The target was a YdhG-like domain-containing protein, possibly just one domain of it, and the binder was a helical minibinder of 66 residues.

Target sequence: MPEKSAPPSTTAKASARTSAKNAVKTVPTQISPLEFIDTADISETRRSDAAVLLELMAQETGQPATMWGPSIIGFGSYHYKYASGREGDAAAAGFSPRKASLVLYGLSSAPGVEPLLERLGKVKRGAGCIYVNKLADVDLDVLRELVRNGYRHMTTADIQSLQSQKGRSE

Starting binder: SFEDEIERFAESGASEDKEFLMMPIFQEFSSEYPDADEDENEEAYIEFLREYFGEEEFEAFLKEFQ

Here is the predicted structure of the unmutated complex.
Amino acid sequence: MPEKSAPPSTTAKASARTSAKNAVKTVPTQISPLEFIDTADISETRRSDAAVLLELMAQETGQPATMWGPSIIGFGSYHYKYASGREGDAAAAGFSPRKASLVLYGLSSAPGVEPLLERLGKVKRGAGCIYVNKLADVDLDVLRELVRNGYRHMTTADIQSLQSQKGRSE
Amino acid sequence: SFEDEIERFAESGASEDKEFLMMPIFQEFSSEYPDADEDENEEAYIEFLREYFGEEEFEAFLKEFQ
């Protein structure tokens, strides 16, 4: 169910600036992940760390960074469909530089990740995400491996339909 | 089979497939509460999850994350 009080996208401004002359086409306005990092209300340390994460995740996933909503920088995607009929696409890996922490997504689902997670460093694990205060607190080689393995896991296998099952009822 | 649903969420273990389930939720939550995270806005996050899942599935989901 879409729950937005306003549409998520503006109708692209067909025109604005370019109608000035001779059929120049309008360009939709959308901030890039780099612009988001540059303008977010975060500390300079977190801004610098976000730039490192941006490059690290692009390298390990082989995917370009894109904004997923107002604050999540994502890499790659997968399609999901819940039993309710709700479906869409989600970022396969990503992070969000927030005021209180960096939030990392897509790192803890791959088989065999627990030993790596224990070696990652000073982190807090959430329900399906990882909170990091600063990248100096983590082993970047371990982080690269987590991103690579997690991305591979999140983009393989046919898992989107499993949420509809009632379990083994027979 | 309400018990089967609860056991299914509980049997998933700590984190094995939670990210597949959670990433769309994080995307939708961040759109609704762009400056928040789950730890700082637990009440809003829980209410969002209740709407997202519906009452019965929300109860099963909560046992996984409490």
């Amino acid at each position: 169910m879409p729950e937005k009080s306003a549409p998520p996208s503006t109708t692209a401004k067909a025109s604005a600036r370019t109608s000035a002359k001779n059929a120049v086409k309008t360009v939709p306005t959308q901030i890039s992940p780099l612009e988001f990092i540059d303008t977010a209300d975060i500390s300079e340390t977190r801004r610098s760390d976000a730039a490192v994460l941006l490059e690290l995740m692009a390298q390990e996933t082989g995917q370009p960074a894109t904004m997923w909503g107002p604050s999540i920088i994502g890499f790659g995607s997968y399609h999901y469909k819940y039993a309710s009929g709700r479906e869409g696409d989600a970022a396969a890996a990503g992070f969000s530089p927030r005021k209180a922490s960096l939030v990392l997504y897509g790192l803890s689902s791959a088989p065999g990740v627990e030993p790596l997670l224990e070696r990652l460093g000073k982190v807090k694990r959430g329900a399906g995400c990882i909170y990091v205060n600063k990248l100096a607190d983590v082993d970047l080689d371990v982080l690269r491996e987590l991103v690579r393995n997690g991305y591979r896991h999140m983009t393989t296998a046919d898992i989107q339909s499993l949420q509809s099952q009632k379990g083994r009822s027979e | 089979s309400f018990e089967d649903e609860i056991e299914r969420f509980a049997e998933s273990g700590a984190s094995e497939d939670k990210e597949f389930l959670m990433m769309p939720i994080f995307q939708e939550f961040s759109s609704e509460y762009p400056d928040a995270d789950e730890d700082e806005n637990e009440e809003a996050y829980i209410e969002f999850l209740r709407e997202y899942f519906g009452e019965e599935e929300f109860e099963a989901f909560l046992k996984e994350f409490q």

The site centred on strands carrying the target's I72, Y78, Y80, Y82 and Y105, bordered by loops around S109 and G128 and a helix bearing M154. The binder met it mainly through helix 2. Every structure and binding effect here was computed, and none should be taken as an experimental result.

## Round 1: D17->Y

When introduced into this binder, D17->Y improved predicted binding. The aspartate, in helix 2, had only grazed the target's S109 and H153, whereas the tyrosine lay against the target's L162 and Q163. The ring probably offered that leucine a nonpolar surface that a short carboxylate could not. The binder also shifted, and its E19 lost hydrogen bonds to the backbone of the target's L107 and S108. This variant became the running best.

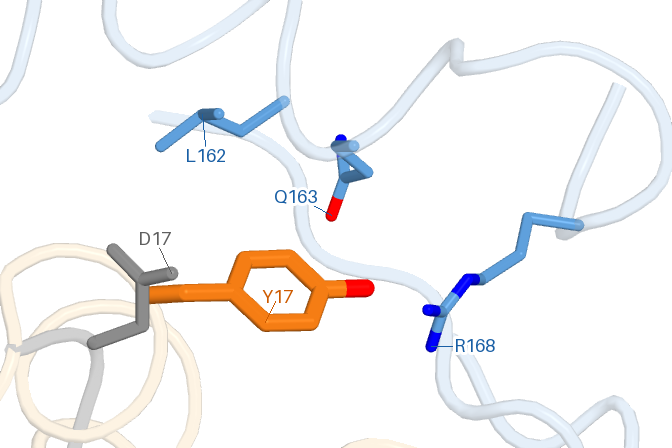
D17->Y near target L162, Q163 and R168, with the old binder laid onto the new pose, the old side chain in gray, the new one in orange and target residues in blue. The close-ups each come from a single predicted structure, whose polar contacts are dashed; the description keeps to bonds found in a majority of the models.

## Round 2: I25->Y

For this binder, I25->Y was predicted to hinder binding severely. The isoleucine in helix 2 had rested against the target's Y82, and the variant could not be placed reliably. A long, hydroxyl-tipped ring may have fitted poorly where a compact aliphatic group had sat. I25 stayed.

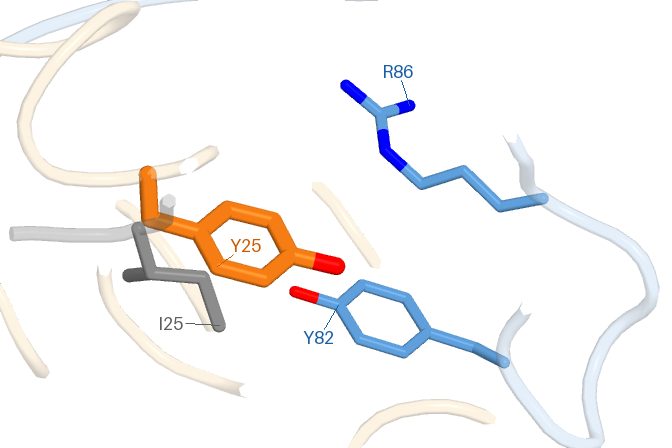
I25->Y with target Y82 and R86.

## Round 3: F20->D, P24->F, E28->W, E38->Q

The model said F20->D, P24->F, E28->W and E38->Q together greatly weakened the interface, leaving no trustworthy pose. The binder's F20 had sat among target residues including Y78, Y80, M154 and I159, and its P24 against Y78, Y80 and A90. Its E28 had hydrogen-bonded to the target's K25 and T26, and its E38 to Y131. Putting a charge in that greasy patch was a plausible cause, but no substitution could be singled out, and all were dropped.

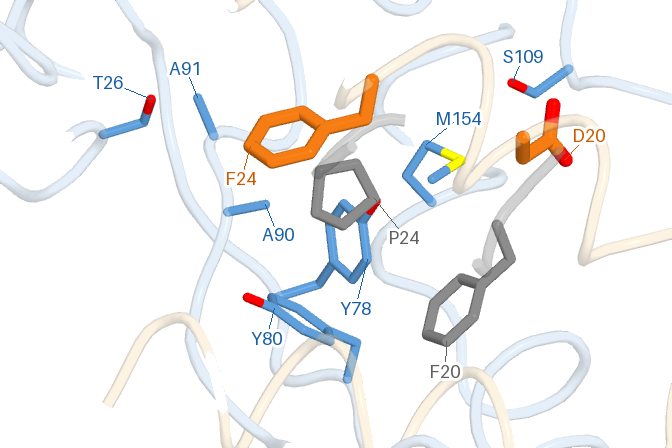
F20->D and P24->F, laid onto the earlier design's pose, near target Y78, Y80, A90 and M154.

## Round 4: Y17->S

With Y17->S on the binder, predicted affinity fell far below the running best. The tyrosine had covered the target's L162 and Q163, and with serine the pose became uncertain. Since aspartate had also done worse than tyrosine, this design seemed to benefit from a large side chain here. Y17 was kept.

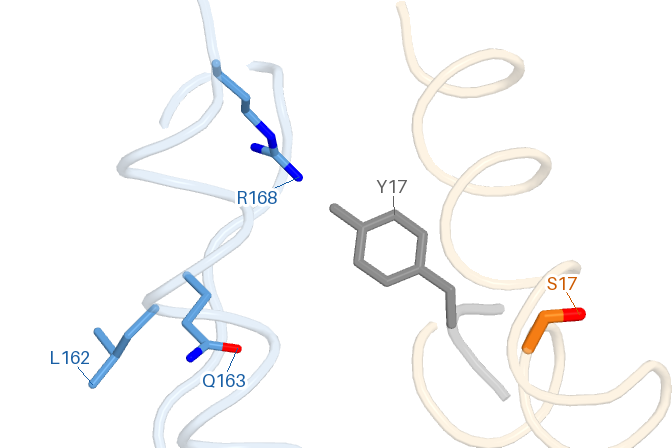
Y17->S with target L162, Q163 and R168.

## Round 5: M23->V, S30->E, E64->M

Introduced together, M23->V, S30->E and E64->M badly impaired predicted binding, and no dependable complex emerged. The binder's M23 had reached the target's Y78, A92, G106 and M154, its S30 had hydrogen-bonded to R98 and Y105, and its E64, in helix 4, had bonded to the A83 backbone and paired with R168. Lost reach, crowding or a lost charge could each have contributed. None was carried forward.

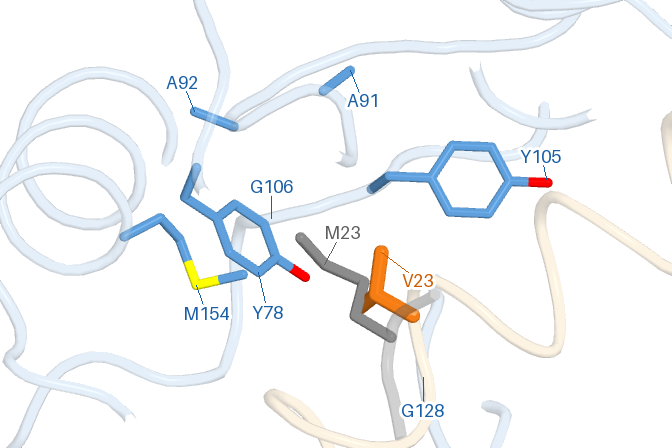
M23->V among target Y78, A92, Y105, G106 and M154.

## Round 6: F61->Y

For this binder, F61->Y hindered binding in the prediction. The phenylalanine in helix 4 had leaned on the target's Y82, while the tyrosine variant had no reliable placement. Only a hydroxyl was added, so the spot may have lacked room or a hydrogen-bond partner for it. F61 remained.

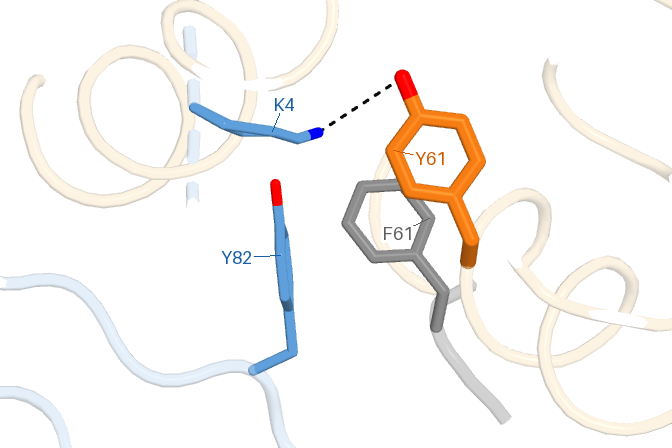
F61->Y with target K4 and Y82.

## Round 7: E28->I

According to the model, E28->I weakened the interface. The glutamate in helix 2 had lain along the target's V24 and K25, hydrogen-bonding to the K25 and T26 backbone and the T26 side chain. Isoleucine, whose side chain cannot make such bonds, merely brushed the target's T26. The pose shifted and the binder's E19 regained backbone bonds, which apparently did not compensate. E28 stayed.

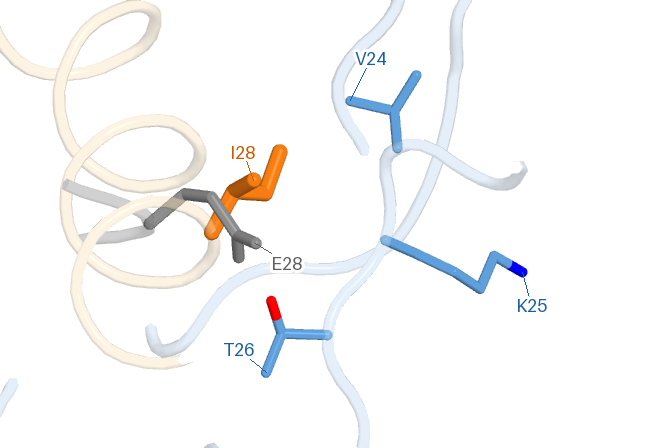
E28->I with target V24, K25 and T26.

## Round 8: M23->I, E28->W, E38->K, E40->D

With M23->I, E28->W, E38->K and E40->D on the binder, predicted affinity decreased relative to the running best. The methionine by the target's M154 became branched, and the glutamate bonded to the target's T26 became aromatic. In the binder's loop, E38 had hydrogen-bonded to the target's Y131 and E40 had formed a salt bridge with K124, so reversing one charge and shortening the other may have hurt too. The pose was too uncertain to say more, and the set was discarded.

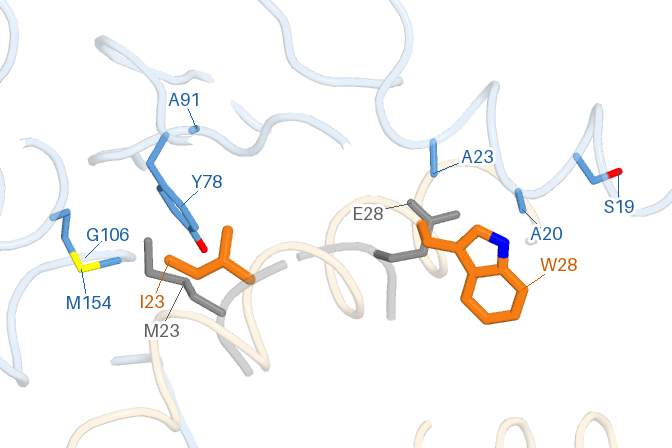
M23->I and E28->W with target residues including A23, Y78, G106 and M154.

## Round 9: L21->F, E28->R, E57->I

When introduced as a group, L21->F, E28->R and E57->I impaired modelled binding and left the placement unresolved. The binder's L21 had nestled against the target's Y82, and its E57, in helix 4, had bonded to S84 and paired with R86. Isoleucine removed that charge, while arginine at binder position 28 may have been repelled by the target's K25. Their separate effects were unknown, and none was kept.

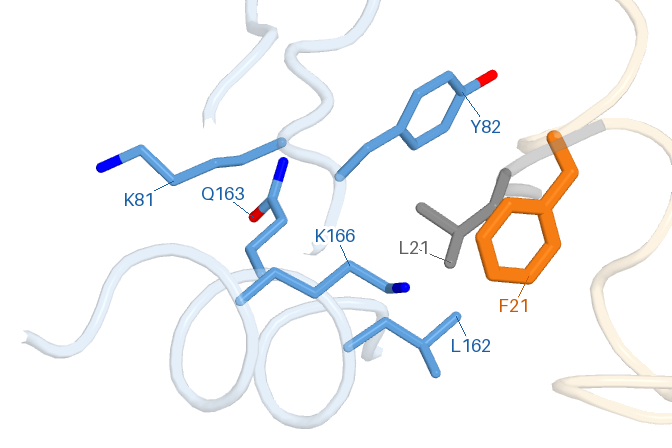
L21->F near target K81, Y82, L162, Q163 and K166.

## Round 10: P24->G

For this binder, P24->G was computed to hinder binding heavily. The proline in helix 2 had fitted against the target's Y78, Y80 and A90, and the glycine variant gave no convincing pose. Proline rings sit well on aromatic faces, so glycine probably gave up that surface while also loosening the backbone. P24 was retained.

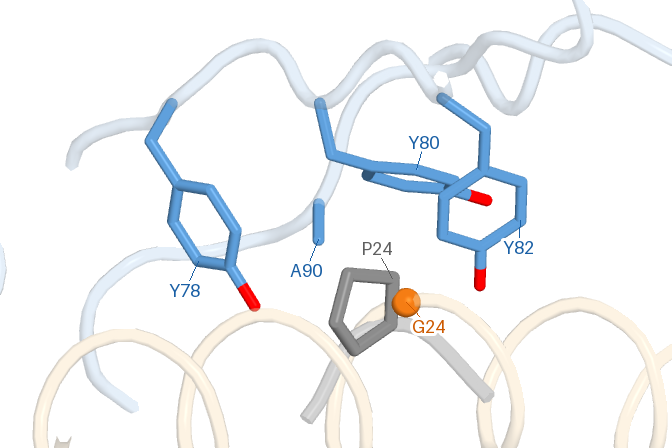
P24->G with target Y78, Y80, Y82 and A90.

## Round 11: E16->P, E19->N, S31->E, A60->I

The model said E16->P, E19->N, S31->E and A60->I together greatly strengthened the interface. In helix 2, P16 touched the target's S109, where glutamate had touched P111 and H153, and N19 hydrogen-bonded to the target's S108, which glutamate had only skimmed. The binder's S31 had bonded to the target's T26 and touched P70, whereas E31 extended to bond with S71 and the backbone of S71 and I72. In helix 4, I60 added the target's A83 to the existing S84 contact.

Exposed backbone is a natural partner for amides and carboxylates, which may explain part of the gain. However, the pose also moved, drawing the binder's F20 from the target's Y78 toward S109, and no substitution was tested alone. All four entered the running best.

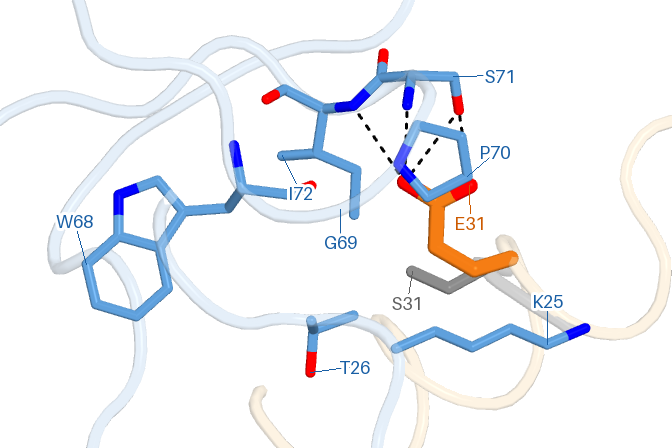
S31->E near target K25, T26, P70, S71 and I72.

## Round 12: E28->I

With E28->I on the updated binder, predicted affinity dropped sharply against the running best. Isoleucine kept contact with the target's V24 but lost the hydrogen bonds to K25 and T26. The binder shifted, and its N19 lost a bond to the target's S108. Similar results in two backgrounds suggested that the glutamate anchored this edge, and it was kept.

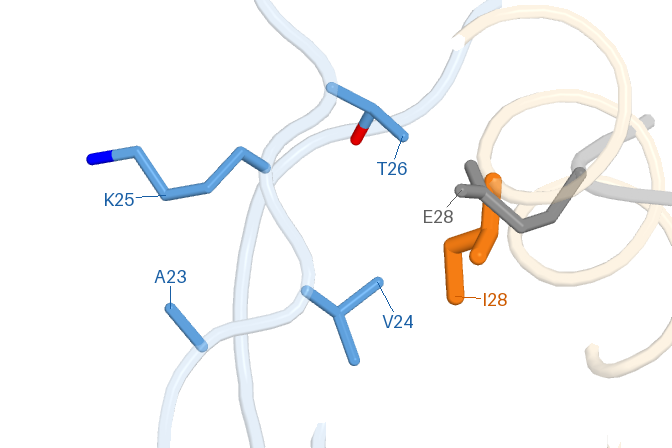
E28->I with target A23, V24, K25 and T26.

## Round 13: E64->I

When introduced into this binder, E64->I strongly impaired predicted binding. The glutamate had hydrogen-bonded to the target's Q163 and A83 backbone, and the variant could not be positioned with any certainty. A nonpolar side chain probably left those partners unsatisfied, consistent with the methionine in round 5. E64 stayed.

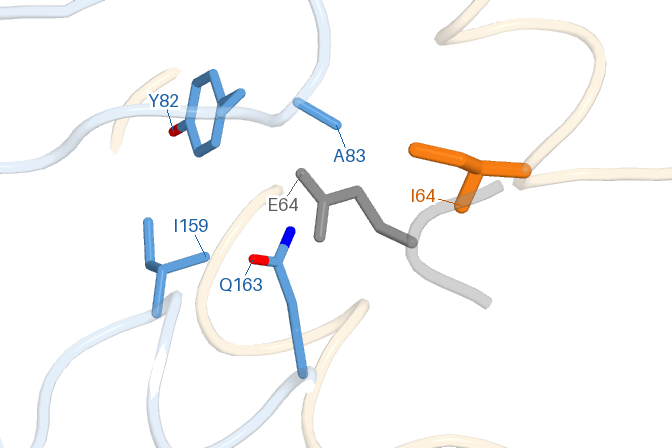
E64->I, laid onto the earlier design's pose, with target Y82, A83, I159 and Q163.

## Round 14: F26->M

For this binder, F26->M was predicted to help binding. The phenylalanine in helix 2 had touched the target's Y105, A127, C129 and Y131, while methionine touched only A127, so its own contacts did not explain the gain. The flexible chain may have let its neighbours settle, since the binder's N19 gained a bond to the target's G128 backbone and its M22 reached A127. The running best now carried M26.

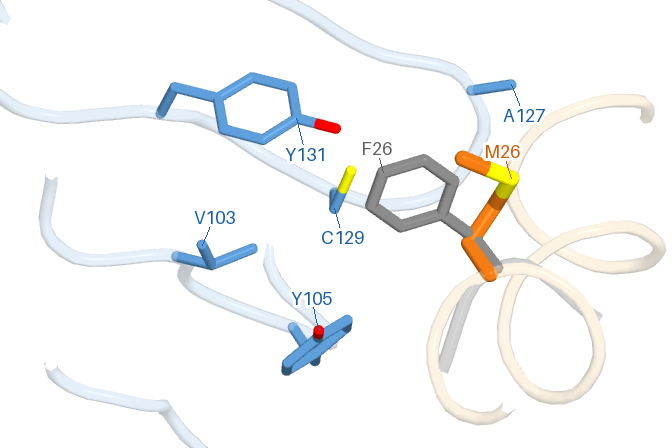
F26->M with target V103, Y105, A127, C129 and Y131.

## Round 15: M23->E

The model said M23->E weakened the interface drastically. The methionine had sat among the target's A92, Y105, G106 and M154, and no credible pose was found with glutamate. Burying a charge in that largely nonpolar pocket was the likely cost. M23 was kept.

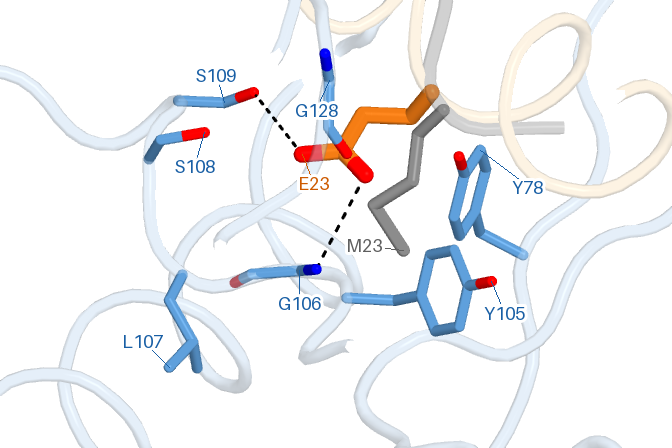
M23->E near target Y78, Y105, G106, S109 and G128.

## Round 16: F20->Y, Q27->M, D39->V

With F20->Y, Q27->M and D39->V on the binder, predicted affinity increased relative to the running best. Y20 kept the phenylalanine's contacts with the target's S109 and M154 but lost I159 and L162. M27 retained the glutamine's contacts with the target's I72 and Y105 and added T26 and A91. In the loop, V39 rested on the target's K124, which aspartate had scarcely reached. Extra nonpolar contact may have helped, though the credit could not be divided. All three were adopted.

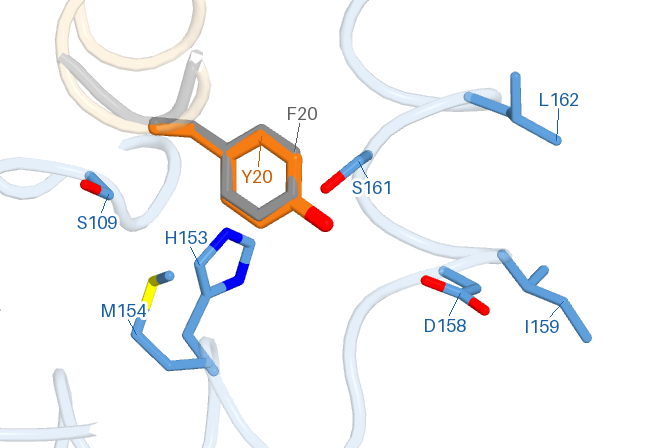
F20->Y near target S109, H153, M154, I159 and L162.

## Round 17: I25->Y

Introduced into this later binder, I25->Y greatly impaired predicted binding. Isoleucine had sat against the target's Y82, but tyrosine made only glancing contact. The binder's P16 also lost the target's S109, and its N19 lost contacts with S108. As in round 2, the larger ring seemed a poor fit, and I25 stayed.

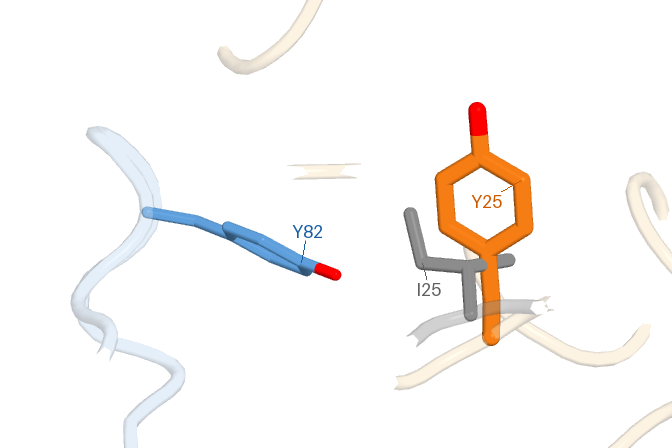
I25->Y with target Y82.

## The final design

The best design overall came from round 16, with a confidently modelled interface and predicted binding far better than the start. It carried E16->P, D17->Y, E19->N, F20->Y, F26->M, Q27->M, S31->E, D39->V and A60->I.

Final binder: SFEDEIERFAESGASPYKNYLMMPIMMEFSEEYPDADEVENEEAYIEFLREYFGEEEFEIFLKEFQ

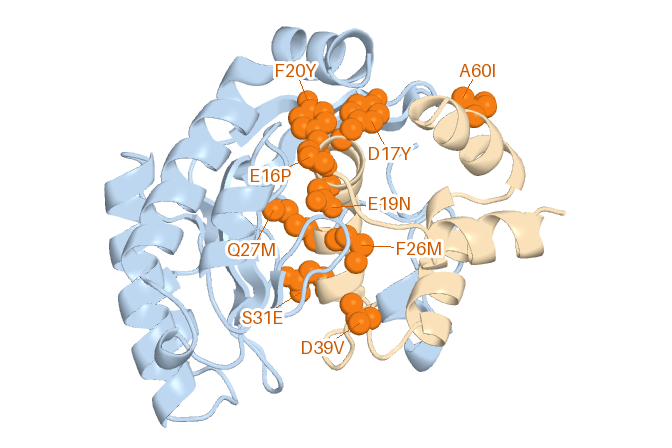
The whole final complex, with the target in pale blue, the binder in pale orange and side chains that differ from the start as orange spheres.

## What this target wants

The predictions favored a nonpolar core on binder helix 2: M23 in the pocket by the target's Y105 and M154, P24 against the target's Y80, and I25, joined by F61 from helix 4, against the target's Y82. They preferred methionine to phenylalanine at binder position 26. Tyrosine was favored at 17 early on, although it made no clear contact in the final complex.

Around that core, they favored acidic side chains that could bond to target backbone, especially the binder's E28 at the target's K25 and T26, and its E64 at A83. The binder's N19 and E31 fitted the same hydrogen-bonding pattern, and its Y20, M27, V39 and I60 supplied nonpolar contact, but these were supported only as parts of groups.

The predictions argued against a negative charge at binder position 23, glycine at 24, serine at 17, tyrosine at 25 or 61, and nonpolar replacements for E28 or E64.